Scientist: A tyrosine on a helix, among leucine and methionine side chains, marks this site on a restriction endonuclease domain-containing protein from Bacillota. The binder is a nanobody, numbered sequentially rather than by an antibody scheme.

Target: MAEEKATVGGKYLEYKGKPLVREGDTICYGDMTDKYVLILEIMSYKEVDGVSVPDDIFIQIINPKNSGDIKNQGSKKGLYDAMGIGLVWLERALM

Starting binder: ELQLVESGGGLVQAGGSLTVSCAASGFTFSVFSMGWSRQAPGKERELVAYIFIHDFVDYEDTVKGRFTISRDNAKNTLYLQMNSLKPEDTAMYYCARLEILDPAVDYWGQGTQVTVSG

Predicted starting complex, target first:
Amino acid sequence: MAEEKATVGGKYLEYKGKPLVREGDTICYGDMTDKYVLILEIMSYKEVDGVSVPDDIFIQIINPKNSGDIKNQGSKKGLYDAMGIGLVWLERALM
Amino acid sequence: ELQLVESGGGLVQAGGSLTVSCAASGFTFSVFSMGWSRQAPGKERELVAYIFIHDFVDYEDTVKGRFTISRDNAKNTLYLQMNSLKPEDTAMYYCARLEILDPAVDYWGQGTQVTVSG
Repeated sequence: MAEEKATVGGKYLEYKGKPLVREGDTICYGDMTDKYVLILEIMSYKEVDGVSVPDDIFIQIINPKNSGDIKNQGSKKGLYDAMGIGLVWLERALM
Repeated sequence: ELQLVESGGGLVQAGGSLTVSCAASGFTFSVFSMGWSRQAPGKERELVAYIFIHDFVDYEDTVKGRFTISRDNAKNTLYLQMNSLKPEDTAMYYCARLEILDPAVDYWGQGTQVTVSG
């Protein structure tokens, strides 16, 4: 089978002009020139309809230029809910 | 059983608009990334639009600004709104289920033909 990992218009997903990028179990959303970005760490997976999907997720709002500068953090089950709260925290951190 | 059924293809004039739809069944639609691939005559299949949760989307450069992917999780339905259509958009359009956060396709539908004339 030919390579199924096709690039669609770019190398990352986009939301409100900012990239979302995944490397392994780490997901990063945000512009690296902003004060803060959103980091999701996938801590575990579960099976849904025979496919492995993220389950336990650690959420961080951090300064990409100073990893000790953490604006907010927490844990959530499920990527949808983790992303949702992460987006709210990021928006507030950049206000 | 896992099914992806496309509809809404047809013949349209250049500059026109068309919406294709994909009815999904047999899996938990809302937790999967979805996309639209197309295959023009003599060309390889290419993923032209991709949608994740919370409306994170990506588009192939030649369709960006003209095509809009969307989903309705309550209806298990994926959409592609195509505007400002060009003859080069003529292709079989396939609904695709993707791996989560990875644009690797793990299932395709049968496709719906879009033909742009003029």

How do they meet?

Colleague: Every structure here is computed rather than measured, so read each effect on binding as a prediction. That tyrosine is the target's Tyr80. The binder's CDR2 loop lies against its helix and the strand carrying Leu13. CDR1 meets target Asp49 and Val51, while CDR3 reaches target Arg22, Ile27 and Pro54.

Scientist: Is p.Ile53Leu/p.Asp58Phe, in CDR2, predicted to bind more tightly than the start?

Colleague: Yes, more tightly, and it becomes the current lead. Leu53 keeps target Tyr80 and Met83 but leaves Leu79. Position 58 trades target Val8 for Lys11 and Tyr12, plausibly because a ring offers more packing surface. The binder shifts, its Tyr50 gaining a hydrogen bond to the target's Lys11 backbone while its His54 loses those to the helix. Neither mutation can take sole credit.

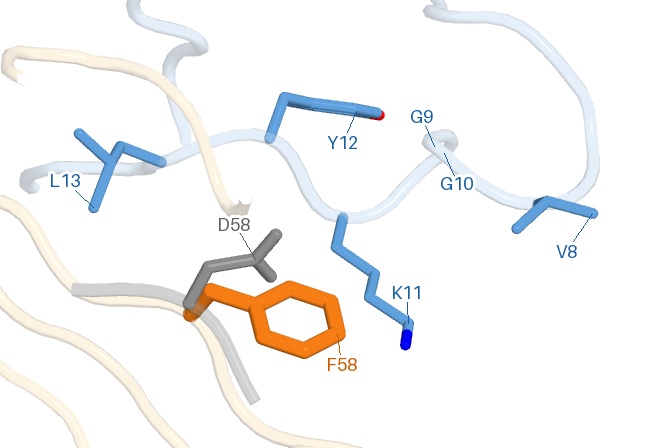
Binder p.Asp58Phe, with the old side chain gray, the new one orange, and target residues including Val8, Lys11 and Tyr12 blue. Dashes in these pictures mark polar contacts in a single prediction; the description keeps to bonds found in a majority of the models.

Scientist: Should p.Phe56Val, also in CDR2, make the binder stickier?

Colleague: No, far less sticky, by prediction. Phe56 spans target Leu13, Tyr15, Leu20, Tyr29, Met83 and Leu87. Valine is probably too short to cover that hydrophobic patch, and the mutant has no reliable placement on the target.

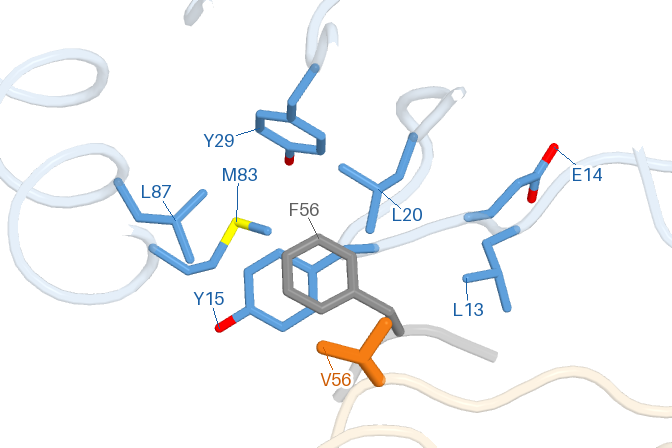
Binder p.Phe56Val beside target Leu13, Tyr15, Met83 and Leu87.

Scientist: How does the neighboring pair p.Val57Thr/p.Phe58Gly fare against the current lead?

Colleague: Far worse in the predictions. Position 57 loses its backbone hydrogen bond with target Glu14, and glycine gives up the ring's contacts with target Lys11 and Tyr12. Binder Tyr50 also lets go of that lysine. Lost packing and a looser backbone may both contribute.

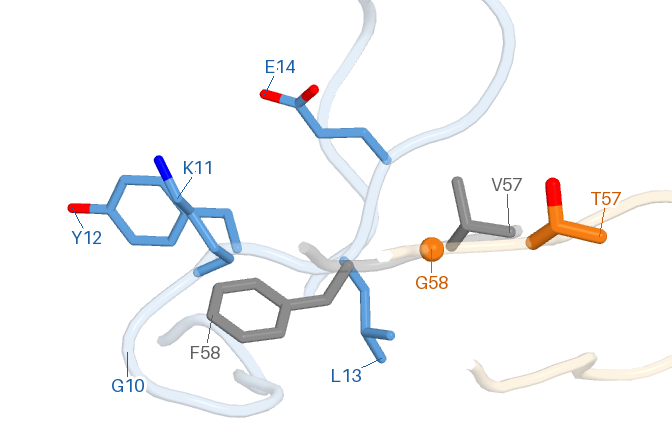
Binder p.Val57Thr/p.Phe58Gly beside target Lys11, Tyr12 and Glu14.

Scientist: Is p.Phe32Tyr/p.Leu101Gly an upgrade?

Colleague: No, a large predicted downgrade. In the lead, CDR1's Phe32 rests on target Val51, and CDR3's Leu101 on target Leu20, Arg22 and Ile27. The mutant's position is uncertain, so either the added hydroxyl or the missing leucine side chain could be responsible.

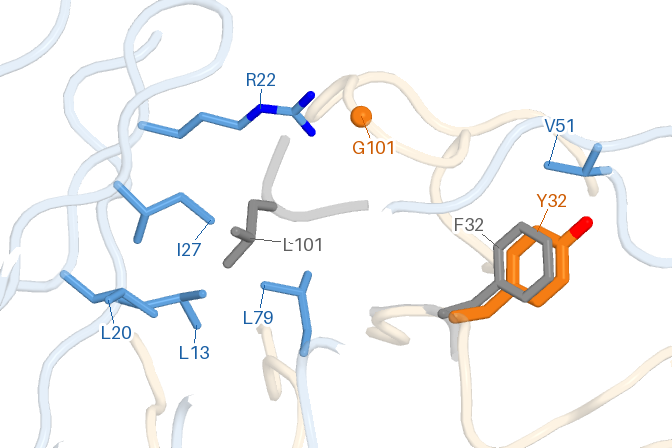
Binder p.Phe32Tyr/p.Leu101Gly overlaid on the earlier pose, with target Arg22, Ile27 and Val51.

Scientist: Is p.Phe27Ser/p.Pro103Glu expected to bind more tightly?

Colleague: No, much less tightly. CDR1's Phe27 only grazes target Asp49, while CDR3's Pro103 lies against target Lys11. Glutamate near lysine sounds attractive, but no dependable complex emerges. Either original residue may help shape its loop.

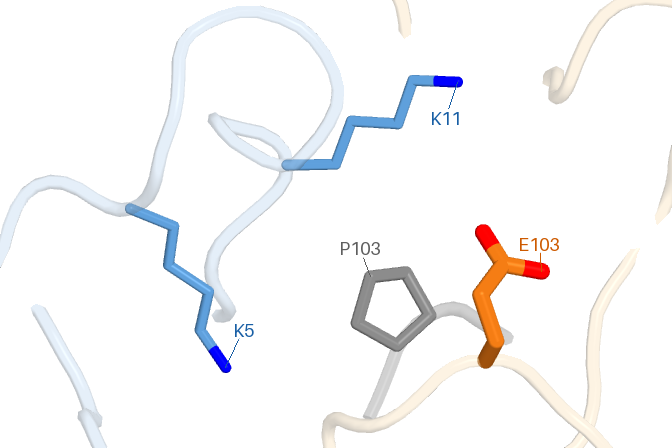
Binder p.Pro103Glu overlaid on the earlier pose, with target Lys5 and Lys11.

Scientist: Does p.Val31Ser/p.Phe32Tyr, in CDR1, make it stickier?

Colleague: No, it is modeled as far less sticky, with no clear docking position. In the lead, Val31 brushes target Val53 and Phe32 meets target Val51, so added polarity may suit these valines poorly. Both mutants carrying Tyr32 do badly, though it never appears alone.

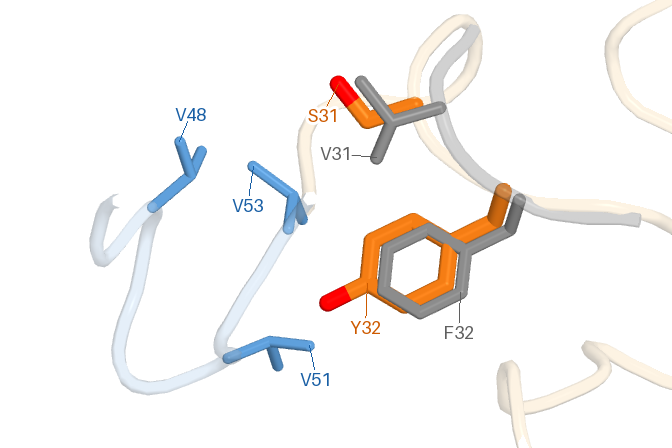
Binder p.Val31Ser/p.Phe32Tyr overlaid on the earlier pose, with target Val48, Val51 and Val53.

Scientist: How does p.Phe58Tyr/p.Asp102Thr compare?

Colleague: It is predicted to fare better, and both mutations carry forward. Tyr58 keeps the ring against target Lys11 and Tyr12. Position 102, in CDR3, has no consistent partner before or after, but neighboring Leu101 gains target Leu79. Removing the charge might help the loop settle, although the contacts don't reveal which mutation matters.

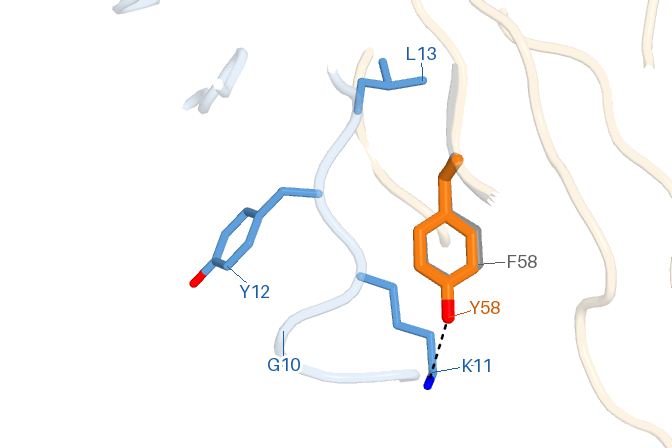
Binder p.Phe58Tyr beside target Lys11 and Tyr12.

Scientist: Would p.Val31Asp/p.Val57Ile be an upgrade on that lead?

Colleague: No, a steep computed downgrade, without a trustworthy bound structure. Aspartate puts a charge where Val31 skims the target's nonpolar Val53. Val57 bonds to target Glu14 through its backbone, which isoleucine could in principle preserve. The charge is a plausible culprit, but the extra bulk can't be excluded.

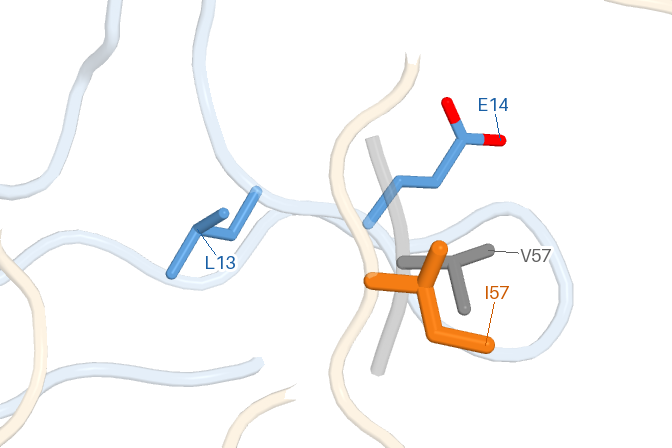
Binder p.Val57Ile beside target Leu13 and Glu14.

Scientist: Does p.Phe27His/p.Asp55Met tighten the predicted binding?

Colleague: No, it weakens it greatly. The lead's Phe27 has only a glancing contact with target Asp49, and CDR2's Asp55 sits against target Tyr15. The mutant can't be placed with confidence, and those modest contacts don't explain so large a loss.

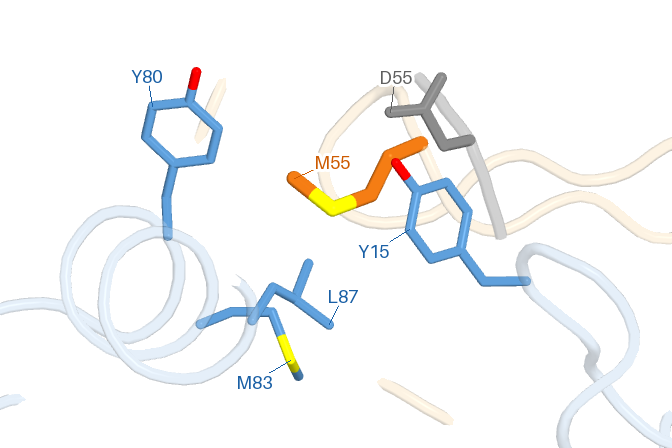
Binder p.Asp55Met beside target Tyr15, Tyr80, Met83 and Leu87.

Scientist: Is the binder expected to be stickier with p.Phe52Val, in CDR2?

Colleague: Yes, stickier, and this becomes the current lead. Phe52 touches target Leu13 and Leu79, whereas valine keeps only Leu13. The binder shifts, bringing its Val31, Leu47 and Tyr50 against target Val53, Gly9 and Val8, respectively. It gives up hydrogen bonds from its Thr28 backbone and Tyr50, along with Asp55's contact with target Tyr15. The smaller side chain may allow a better overall fit.

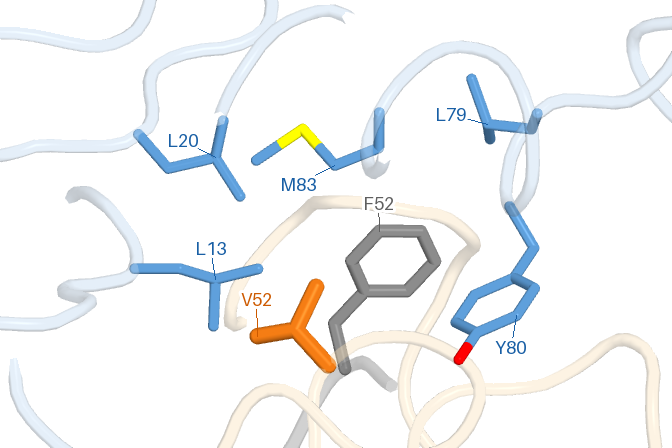
Binder p.Phe52Val beside target Leu13, Leu79 and Tyr80.

Scientist: How does p.Ile100Gln in CDR3 fare?

Colleague: Worse, by prediction. The backbone hydrogen bond to target Arg22 survives, but the packing against target Pro54 goes, as do contacts made by binder Leu47 and Thr102. A polar amide probably matches the proline ring less well than isoleucine does.

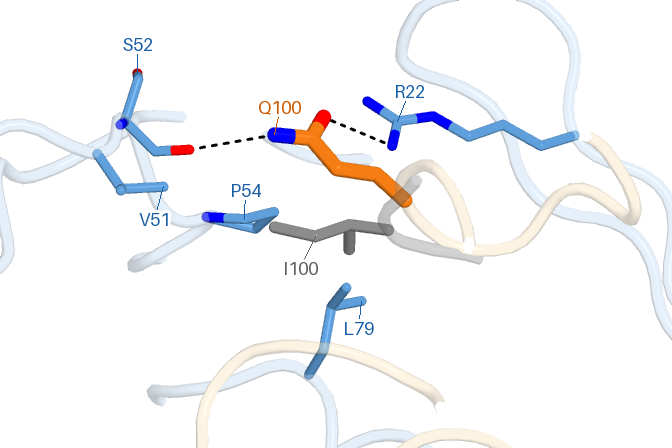
Binder p.Ile100Gln beside target Arg22 and Pro54.

Scientist: Is p.Leu53Asp/p.Val105Leu a step up?

Colleague: No, a big predicted step down. In this lead, Leu53 lies against target Leu79, Tyr80 and Met83. Aspartate holds none of them, and the binder moves. In CDR3, position 105 keeps its backbone hydrogen bond with target Ala6 while trading Thr7 for Val8. A charge facing the hydrophobic helix seems the likelier cause, though the pair leaves that open.

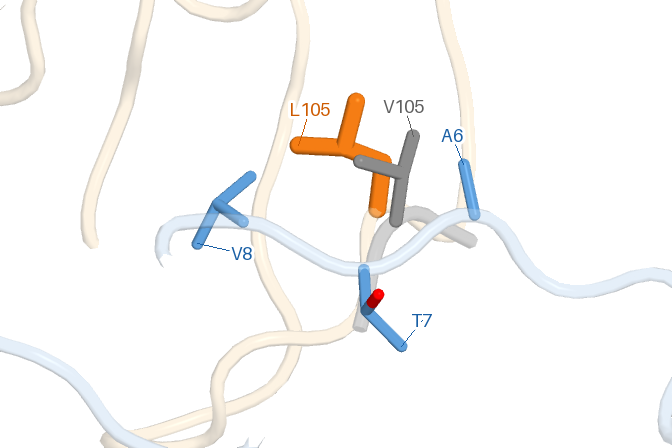
Binder p.Val105Leu beside target Ala6, Thr7 and Val8.

Scientist: Should p.Val105Lys bind more tightly than the current lead?

Colleague: No, its modeled binding is far weaker, and its placement uncertain. Val105 pairs backbones with target Ala6 and nestles against Ala6 and Thr7. A compact, branched residue favors such strand-like pairing, which a long, charged lysine may disturb, especially near target Lys5.

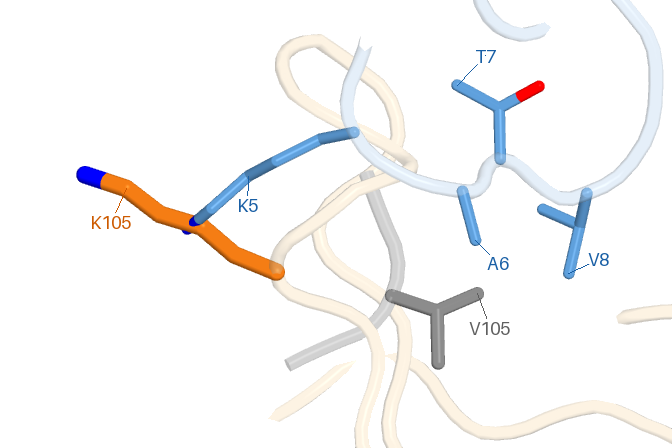
Binder p.Val105Lys overlaid on the earlier pose, with target Lys5, Ala6 and Thr7.

Scientist: Does p.Leu101Glu add stickiness?

Colleague: No, it is predicted to be much less sticky. Leu101 now contacts target Ile27 and Leu79, and the mutant finds no convincing fit. Burying a carboxylate there probably costs more than nearby target Arg22 could repay. The earlier mutant with Gly101 is also consistent with a need for hydrophobic bulk.

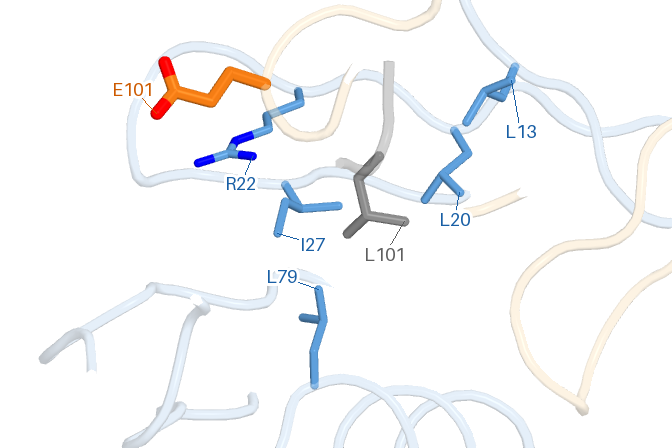
Binder p.Leu101Glu overlaid on the earlier pose, with target Arg22, Ile27 and Leu79.

Scientist: How does p.Pro103Leu fare?

Colleague: Far worse in the models, with no well-defined complex. In the current lead, Pro103 makes a backbone hydrogen bond with target Val8 and fits against target Lys11, Tyr12 and Leu13. Leucine is also nonpolar, so proline's compact, rigid ring is probably what counts, which would fit the mutant carrying Glu103 too.

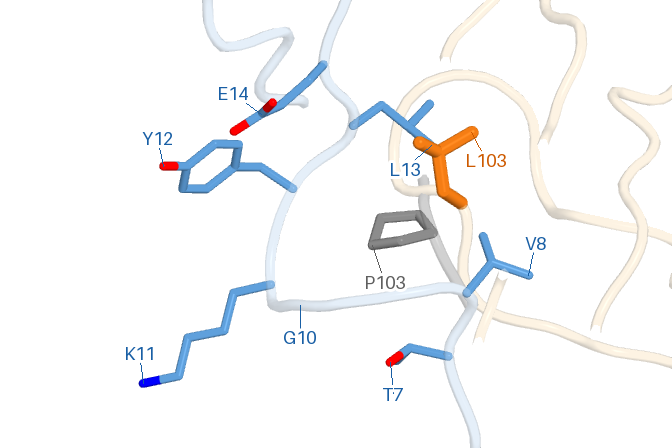
Binder p.Pro103Leu overlaid on the earlier pose, with target Val8, Lys11, Tyr12 and Leu13.

Scientist: Is p.His54Glu, in CDR2, an upgrade?

Colleague: No, a large predicted downgrade. His54 leans on target Tyr80, whereas glutamate finds no lasting partner. The binder shifts, and its Val31 and Val52 reach that tyrosine, but contacts with target Val8, Gly9 and Val48 are lost. A ring likely suits the aromatic surface better than a carboxylate.

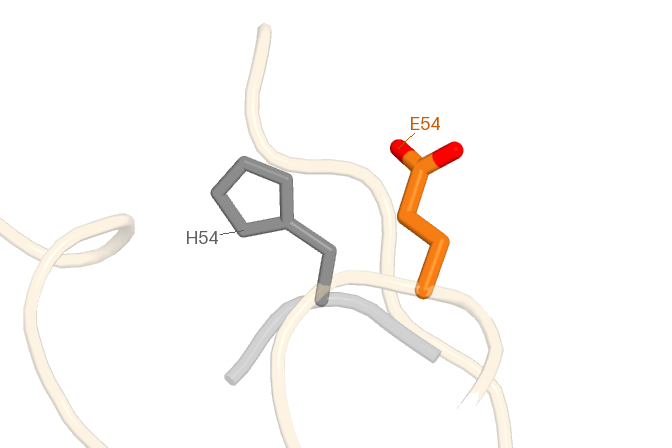
Binder p.His54Glu, with the old binder overlaid on the new pose.

Scientist: Which design comes out best overall?

Colleague: The one carrying p.Phe52Val/p.Ile53Leu/p.Asp58Tyr/p.Asp102Thr. It is predicted to bind far better than the start, with a confidently modeled interface.

Its sequence is: ELQLVESGGGLVQAGGSLTVSCAASGFTFSVFSMGWSRQAPGKERELVAYIVLHDFVYYEDTVKGRFTISRDNAKNTLYLQMNSLKPEDTAMYYCARLEILTPAVDYWGQGTQVTVSG

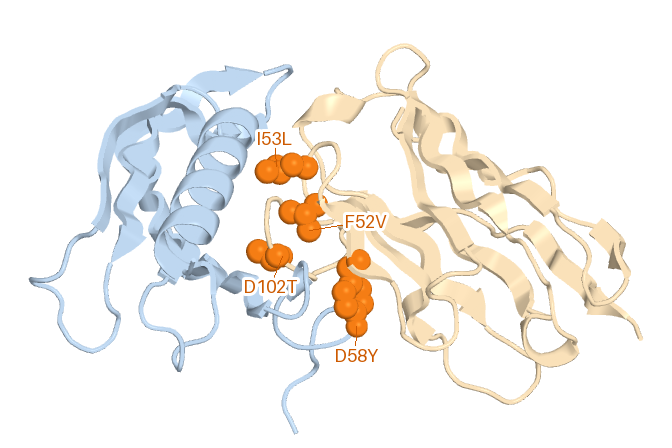
The whole final complex, with the target pale blue, the binder pale orange, and side chains that differ from the start as orange spheres.

Scientist: So what does this target want from a binder?

Colleague: The predictions favor a well-fitted, largely nonpolar surface. In CDR2, that means Leu53, the His54 ring and a large aromatic at 56 against the target's Tyr80 helix. Valine beats phenylalanine at binder position 52, and the better designs carry an aromatic at 58, which ends up against target Glu14.

In CDR3, they favor hydrophobic Ile100 on target Pro54 and Leu101 on target Ile27 and Leu79, with Pro103 and a compact Val105 pairing with the backbone of target Val8 and Ala6. In CDR1, the best design keeps Val31 and Phe32 against the target's valines, though the evidence there comes only from paired mutations.

They disfavor shrinking binder residue 56, making 100 polar, replacing Pro103, or placing an acid at 54 or 101, probably also at 53, or a lysine at 105. An opposite charge nearby on the target is not reason enough to give up a side chain that already fits.